Editing a nanobody against ribosomal protein bS6

The target is small ribosomal subunit protein bS6 from Verrucomicrobiota.

Target sequence: MNKKYQTTFILDTRGYNEPVETLVEKLKGVIESAGCQIEACENLGQKTFARATDRNFPAGIYVKFDYEGPANSASIIREKLRLDRTVDRFIVIAK

Starting nanobody, numbered sequentially along the chain: DVQLVESGGGLVQPGGSLRLSCAASESIVRRYDWAWYRQGPGEQRELVAVIDLGDNPIYADSVKGRFTISRDNAKNMVYLLMSNLRPEDTAVYYCNRLYAEPWGQGTQVTVSS

Predicted complex (target, then binder):
Amino acid sequence: MNKKYQTTFILDTRGYNEPVETLVEKLKGVIESAGCQIEACENLGQKTFARATDRNFPAGIYVKFDYEGPANSASIIREKLRLDRTVDRFIVIAK
Amino acid sequence: DVQLVESGGGLVQPGGSLRLSCAASESIVRRYDWAWYRQGPGEQRELVAVIDLGDNPIYADSVKGRFTISRDNAKNMVYLLMSNLRPEDTAVYYCNRLYAEPWGQGTQVTVSS
Repeated sequence: MNKKYQTTFILDTRGYNEPVETLVEKLKGVIESAGCQIEACENLGQKTFARATDRNFPAGIYVKFDYEGPANSASIIREKLRLDRTVDRFIVIAK
Repeated sequence: DVQLVESGGGLVQPGGSLRLSCAASESIVRRYDWAWYRQGPGEQRELVAVIDLGDNPIYADSVKGRFTISRDNAKNMVYLLMSNLRPEDTAVYYCNRLYAEPWGQGTQVTVSS
């Protein structure tokens, strides 16, 4: 049974030397490989952390995807991104 | 482990407001992403709001514009201000660190039709 999801990625681009758009395209690929159909993608831009917990990471880039996919898609996405240092974390909300 | 106590629920008319509070047993609110979840009758628990480590809130579309999540690191508290409440918001509300267990008892919110 497919559900609709909203996922917000918080990206750490401090060591990333390519356009952010390349990273966004990688994330699209990961979401699609989990059996999902992307409905929207929004680059929310850089947001400063109101209280930096890592003094060398004061801001991240927030990218929001809306998509429809199977119930196990969040687990698949998490496993595919487990070692990816450009994704600081992501938040999955079922609609 | 961490003990969580939710409070502030109650019976309210549609259009009304409530402010939920979450107390954690240890000084850990500043160190995690925090979330509010809700579980309606016969439904699965669903995530409705997150406040991330940077104090940037993220909301489910169903509550965006009506709910406000916040935290007070000094008081070790997380809050959910709910406004313009609807009958479909009726649920037991739970707080926790994002994706964590165990759960507190929750606090019941009932919006009468």

Nothing here was measured: every structure and every effect on binding is a model's prediction.

Step 1. Does the nanobody gain or lose affinity with Leu98→Tyr in CDR3?

Result: It is predicted to lose affinity. Leu98 rests against Ile91 on a target strand. The variant has no reliable pose, so contacts cannot explain why tyrosine fares worse in this setting. The starting design remains the baseline.

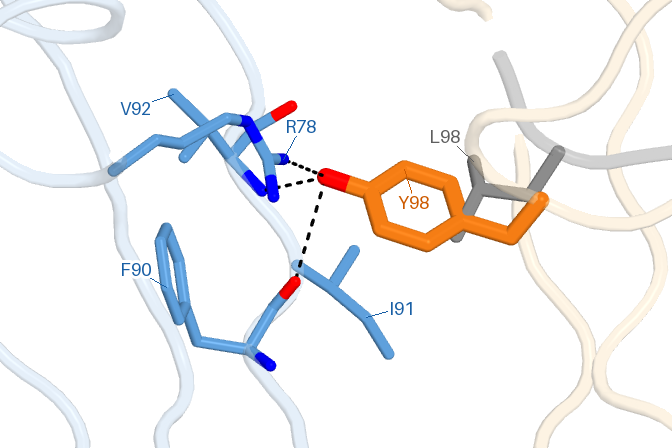
Leu98→Tyr near target Arg78 and Ile91, with the old side chain gray, the new one orange and target residues blue. Each close-up shows one of several predicted models, with close polar atoms joined by dashes; the text counts only contacts that most of the models share.

Step 2. Do Tyr99→Phe and Ala100→Glu in CDR3 raise, lower or preserve binding?

Result: They lower predicted binding, and both are dropped. Tyr99 hydrogen-bonds to the backbone of target Val92, while Ala100 has no lasting contact. Losing the tyrosine hydroxyl may matter, but the pose is uncertain and the added charge could also be responsible.

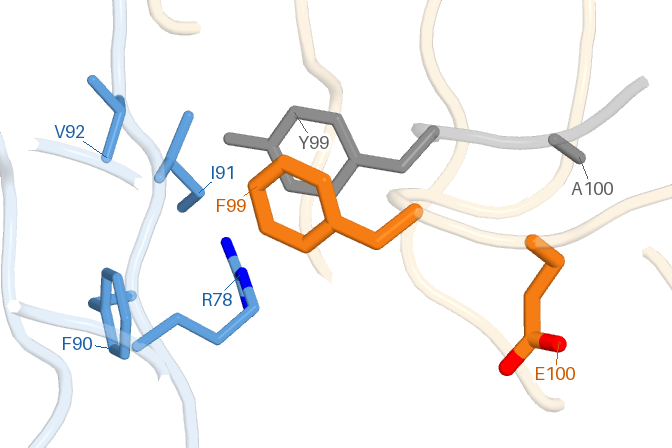
Tyr99→Phe and Ala100→Glu near target Arg78 and Val92.

Step 3. Would Arg30→Asn in CDR1 with Leu53→Gln in CDR2 give a better binder?

Result: Yes, a better one is predicted, and it becomes the baseline. Arg30 sits close to target Arg51, positive beside positive, whereas Asn30 makes no stable contact. Leu53 lies against target Arg89, and Gln53 only grazes Arg51 and Arg89. Relieving repulsion and placing a polar group near these arginines could each help.

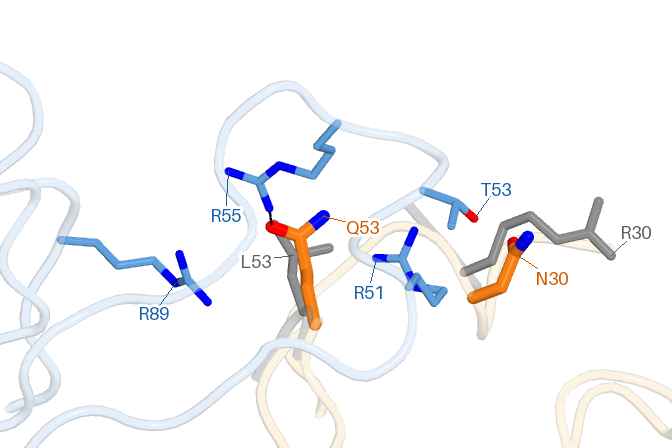
Leu53→Gln and Arg30→Asn near target Arg51 and Arg89.

Step 4. Should Arg31→Lys, Asn56→Asp and Ile58→Arg leave binding intact or change it?

Result: They are expected to change it greatly for the worse, and the baseline stays. Arg31 in CDR1 has no consistent partner. In CDR2, Asn56 lies against target Lys47 and Tyr62, hydrogen-bonding to Tyr62 and the Thr48 backbone, while Ile58 covers target Thr8 and Ile91. A charge on that largely nonpolar patch is a plausible cost, but the variant cannot be placed reliably and no edit is isolated.

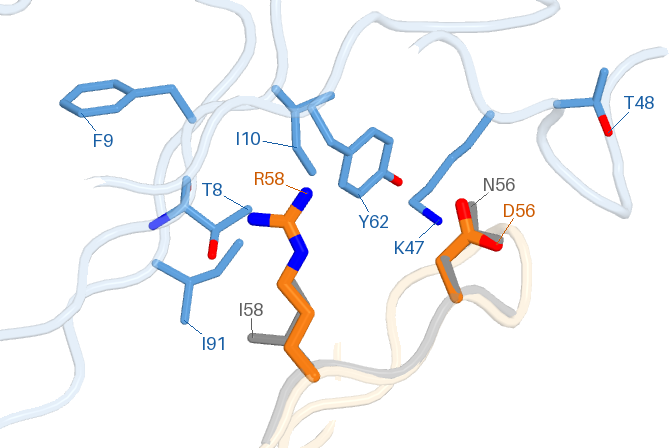
Ile58→Arg and Asn56→Asp laid onto the baseline pose, near target Thr8, Tyr62 and Ile91.

Step 5. Is affinity gained or lost with Asp33→Asn in CDR1 and Asp52→His in CDR2?

Result: A large loss is predicted, so neither is kept. Asp33 forms a salt bridge with target Arg89, and Asp52 hydrogen-bonds to target Tyr62. The variant has no dependable pose. Removing two negative charges near an arginine probably costs attraction, though their shares are unknown.

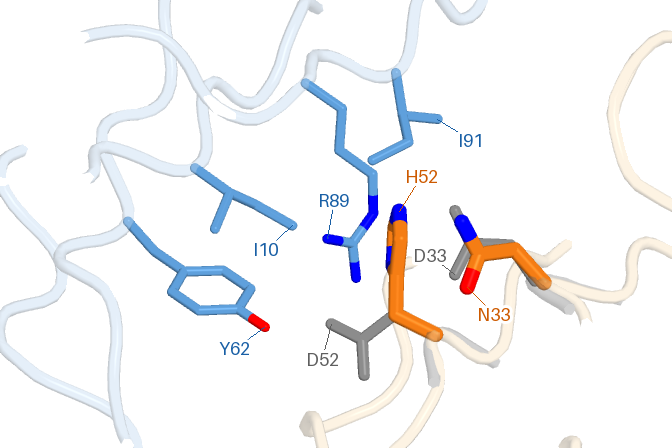
Asp52→His and Asp33→Asn laid onto the baseline pose, near target Tyr62 and Arg89.

Step 6. Do Asn30→Ser, Asn56→Leu and Leu98→Tyr raise, lower or preserve binding?

Result: They raise predicted binding, and all three enter the baseline. Ser30 now touches target Arg51. Leu56 gives up asparagine's hydrogen bonds and the contact with target Lys47, but stays against the Tyr62 ring. Tyr98 keeps leucine's contact with target Ile91 and adds hydrogen bonds to Arg78 and the Val92 backbone.

The pose also shifts. Asp33 reaches target Ile91 and Gln53 reaches target Phe49. The backbone hydrogen bond to target Ala50 passes from Gly54 to Gln53, while Asp55 leaves Ala50 and Ile58 leaves target Thr8. Since Leu98→Tyr alone fared worse in step 1, its value seems to depend on the surrounding edits.

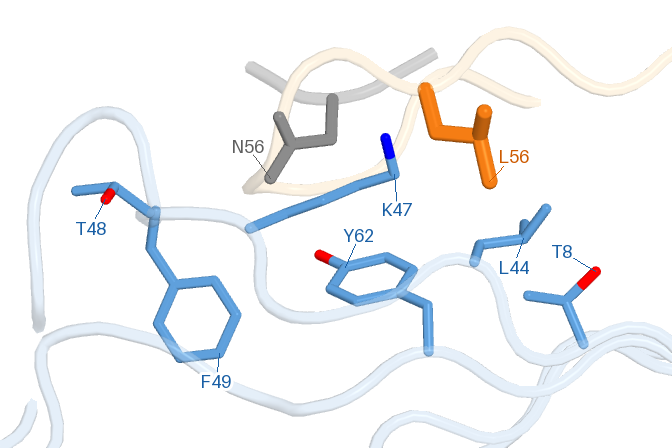
Asn56→Leu near target Lys47, Thr48 and Tyr62.

Step 7. Would Tyr98→Gly give a better binder?

Result: No, a much worse one is predicted, and Tyr98 stays. Glycine has no side chain to cover target Ile91 or reach toward Arg78, and it may loosen CDR3. No trustworthy pose emerges, which fits Tyr98 now acting as an anchor.

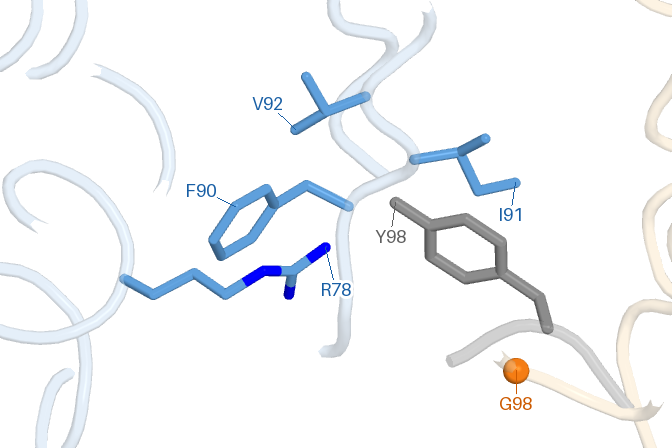
Tyr98→Gly laid onto the baseline pose, near target Arg78, Ile91 and Val92.

Step 8. Should Tyr99→Asp leave binding intact or change it?

Result: It is expected to change it for the better, and Asp99 joins the baseline. In the current pose, Tyr99 simply leans on Arg78 in a target helix. Aspartate forms a salt bridge with that arginine, and the paired charges likely account for the gain.

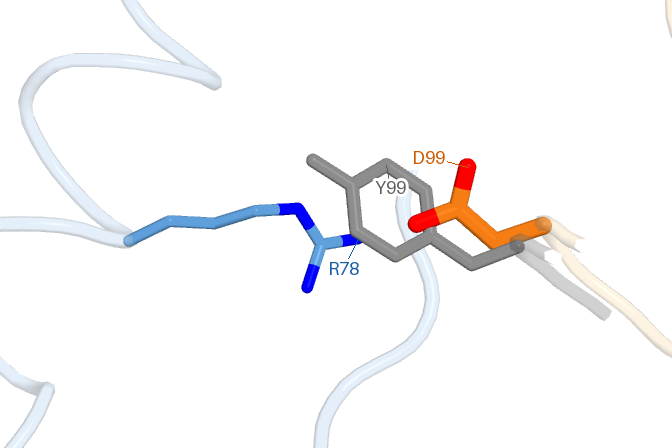
Tyr99→Asp beside target Arg78.

Step 9. Is affinity gained or lost with Ser27→Ile, Ile58→Arg and Tyr98→Asn?

Result: Predicted affinity falls sharply, and the baseline is unchanged. Ser27 in CDR1 has no regular contact, but Ile58 covers target Ile91 and Ile93, and Tyr98 engages target Arg78, Ile91 and Val92. The new pose is unreliable. Arginine and asparagine both seem poor partners for the isoleucines, and either could be costly.

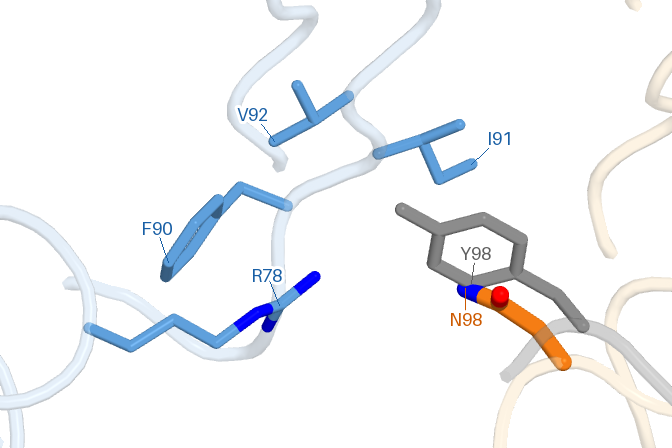
Tyr98→Asn laid onto the baseline pose, near target Arg78, Ile91 and Val92.

Step 10. Do Gln53→Leu, Tyr98→Leu and Asp99→Tyr raise, lower or preserve binding?

Result: They greatly lower predicted binding, and none is carried forward. Leu53 keeps glutamine's contacts with target Phe49, Ala50 and Arg89. Leu98 retains only target Ile91, and Tyr99 takes over the hydrogen bonds to target Arg78 and Val92. The salt bridge at position 99 disappears, as does Asp33's contact with Ile91. The lost charge pair may contribute, but these three reversions cannot be separated here.

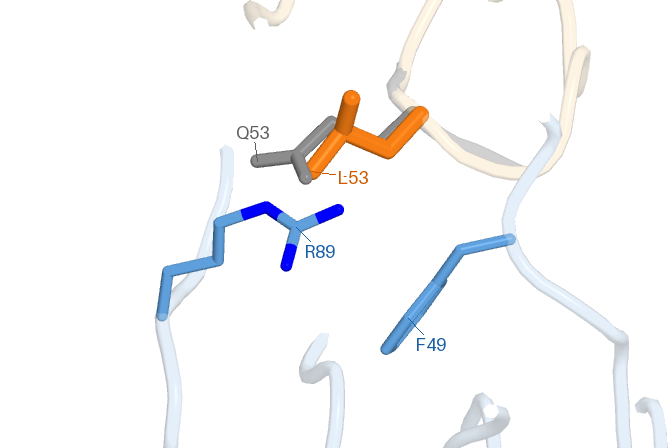
Gln53→Leu near target Phe49 and Arg89.

Step 11. Would Gln53→Leu alone give a better binder?

Result: No, the prediction is far worse, so Gln53 stays. Both residues lie against target Phe49 and Arg89 and share a backbone hydrogen bond with target Ala50. Only Asp33's contact with target Ile91 is lost, which hardly explains so large a drop. A polar amide may suit the space beside Arg89 better. This edit could by itself account for much of the loss in step 10.

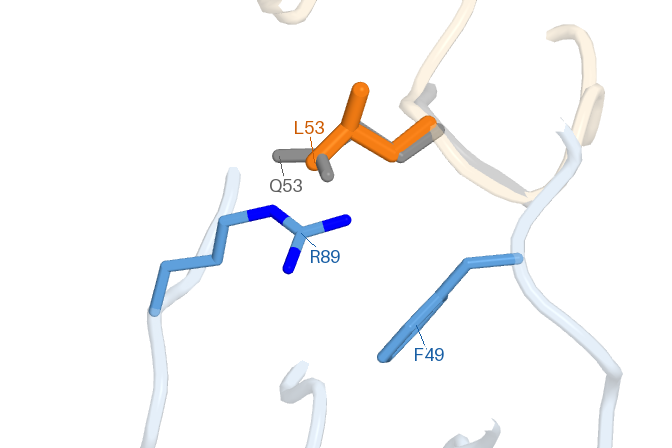
Gln53→Leu as a single edit, beside target Phe49 and Arg89.

Step 12. Should Leu56→Phe leave binding intact or change it?

Result: It is expected to change it for the worse, and Leu56 is retained. Leucine touches only target Tyr62, while phenylalanine also reaches Leu44 and Lys47. Elsewhere, Ile58 regains target Thr8 and the Tyr59 backbone bonds to target Gln6. However, Asp33, Gly54 and Ala60 lose their contacts with target Ile91, Tyr62 and Ile93 respectively, and the nanobody's Lys64 approaches the target's own Lys64. The larger ring seems to gain local contact at its neighbours' expense.

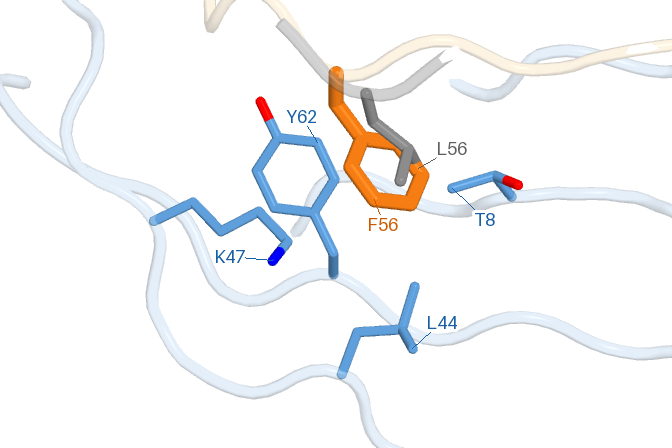
Leu56→Phe among target Leu44, Lys47 and Tyr62.

Step 13. Is affinity gained or lost with Asp33→Gly?

Result: A large loss is predicted, and the baseline keeps Asp33. The aspartate lies against target Arg89 and Ile91 and forms a salt bridge with Arg89. Glycine offers neither bulk nor charge, and the model finds no convincing pose. This single edit suggests that Asp33 is another anchor.

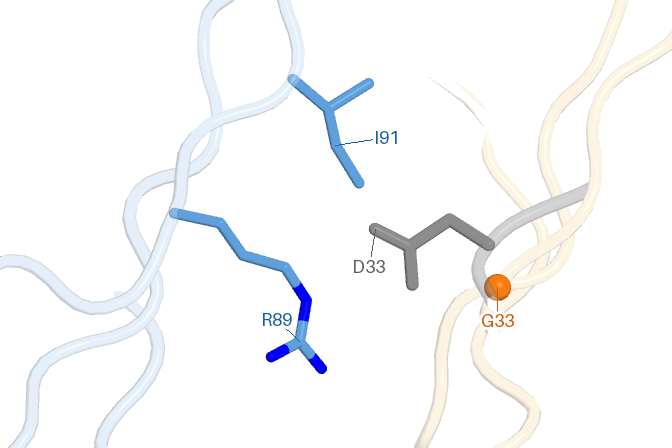
Asp33→Gly laid onto the baseline pose, near target Arg89 and Ile91.

Step 14. Do Asp33→Glu, Leu56→Ile and Asp99→Ser raise, lower or preserve binding?

Result: They lower predicted binding substantially, and all are discarded. Glu33 keeps the salt bridge to target Arg89 but no longer nestles against Arg89 and Ile91. Ile56 touches target Lys47 as well as Tyr62, and Ser99 loses the salt bridge to target Arg78. The pose shifts, taking Gln53 off target Phe49, Ala50 and Arg89, while Gly54, Ile58 and Tyr59 pick up target Ala50, Thr8 and Gln6 respectively. Any of the edits could contribute.

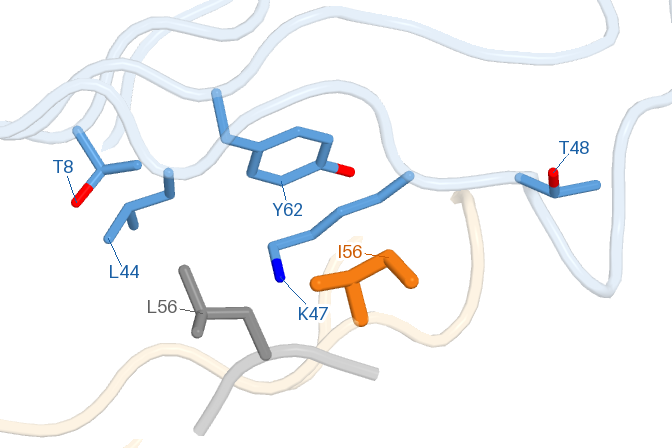
Leu56→Ile near target Lys47, Thr48 and Tyr62.

Step 15. Would Leu56→Ile alone give a better binder?

Result: No, a much worse one is predicted, so Leu56 stays. Ile56 again touches target Lys47 and Tyr62, and Ile58 gains target Thr8. As with phenylalanine, Asp33 leaves target Ile91, Ala60 leaves target Ile93, and the two Lys64 residues draw close. Isoleucine matches leucine in size but branches nearer the backbone, so shape appears to matter. The loss in step 14 therefore need not come from its aspartate edits.

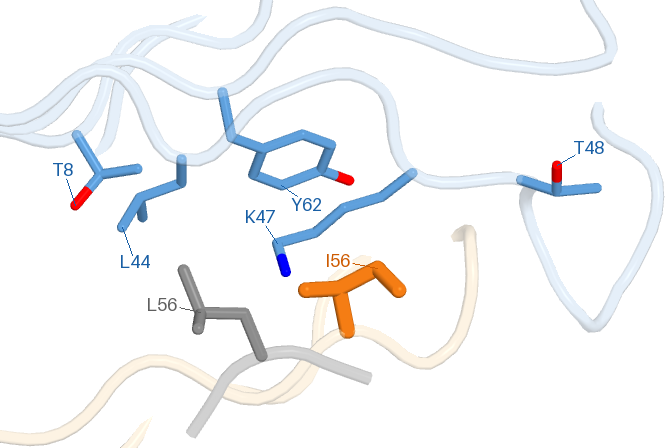
Leu56→Ile as a single edit, beside target Lys47 and Tyr62.

Step 16. Should Gly54→Ser in CDR2 leave binding intact or change it?

Result: It is expected to change it for the better, and the variant becomes the baseline. Gly54 hydrogen-bonds to target Tyr62 through its backbone. Ser54 also bonds to Tyr62 and adds contact with Phe49 in a target loop. A small polar side chain seems to fit well between these two rings.

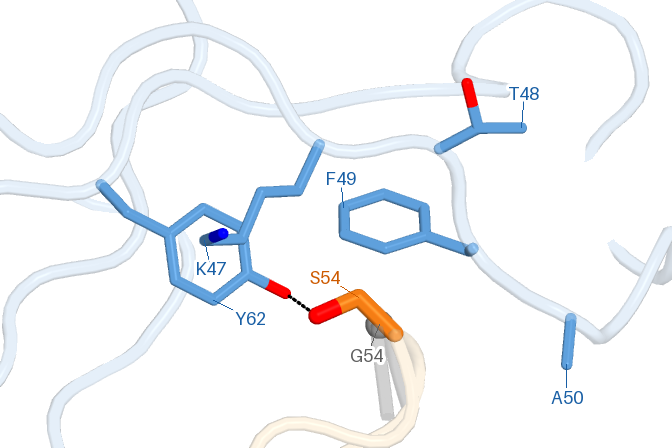
Gly54→Ser near target Phe49 and Tyr62.

The best design overall carries Arg30→Ser, Leu53→Gln, Gly54→Ser, Asn56→Leu, Leu98→Tyr and Tyr99→Asp. It is predicted to bind far better than the starting nanobody, with a confidently modelled interface.

Final sequence: DVQLVESGGGLVQPGGSLRLSCAASESIVSRYDWAWYRQGPGEQRELVAVIDQSDLPIYADSVKGRFTISRDNAKNMVYLLMSNLRPEDTAVYYCNRYDAEPWGQGTQVTVSS

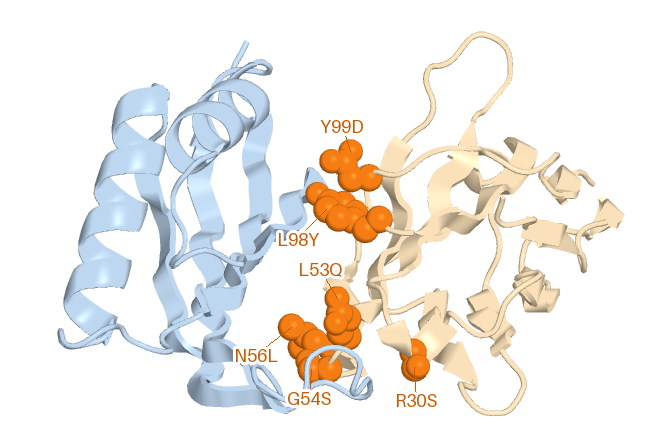
The final complex, with the target pale blue, the nanobody pale orange and side chains that differ from the start as orange spheres.

Against this target, the predictions favor acidic partners for two arginines: Asp33 and Asp52 for target Arg89, and Asp99 for target Arg78. They favor nonpolar cover over target Ile91 and Ile93, supplied by the nanobody's Leu47, Val50, Ile58 and Ala60, though of these only Ile58 was edited, and never alone. In the final setting, Tyr98 links the two needs by covering Ile91 while hydrogen-bonding to target Arg78 and the Val92 backbone.

Around target Phe49 and Tyr62, the predictions favor polar glutamine at nanobody position 53, small serine at 54 and leucine at 56. A small neutral residue at 30 appears to suit target Arg51, although it was never tested alone.

They argue against glycine at nanobody positions 33 or 98, leucine at 53, and isoleucine or phenylalanine at 56, even where these add contacts. With less certainty, they also disfavor arginine at 30, beside the target's positive charge, and at 58, over its nonpolar strand.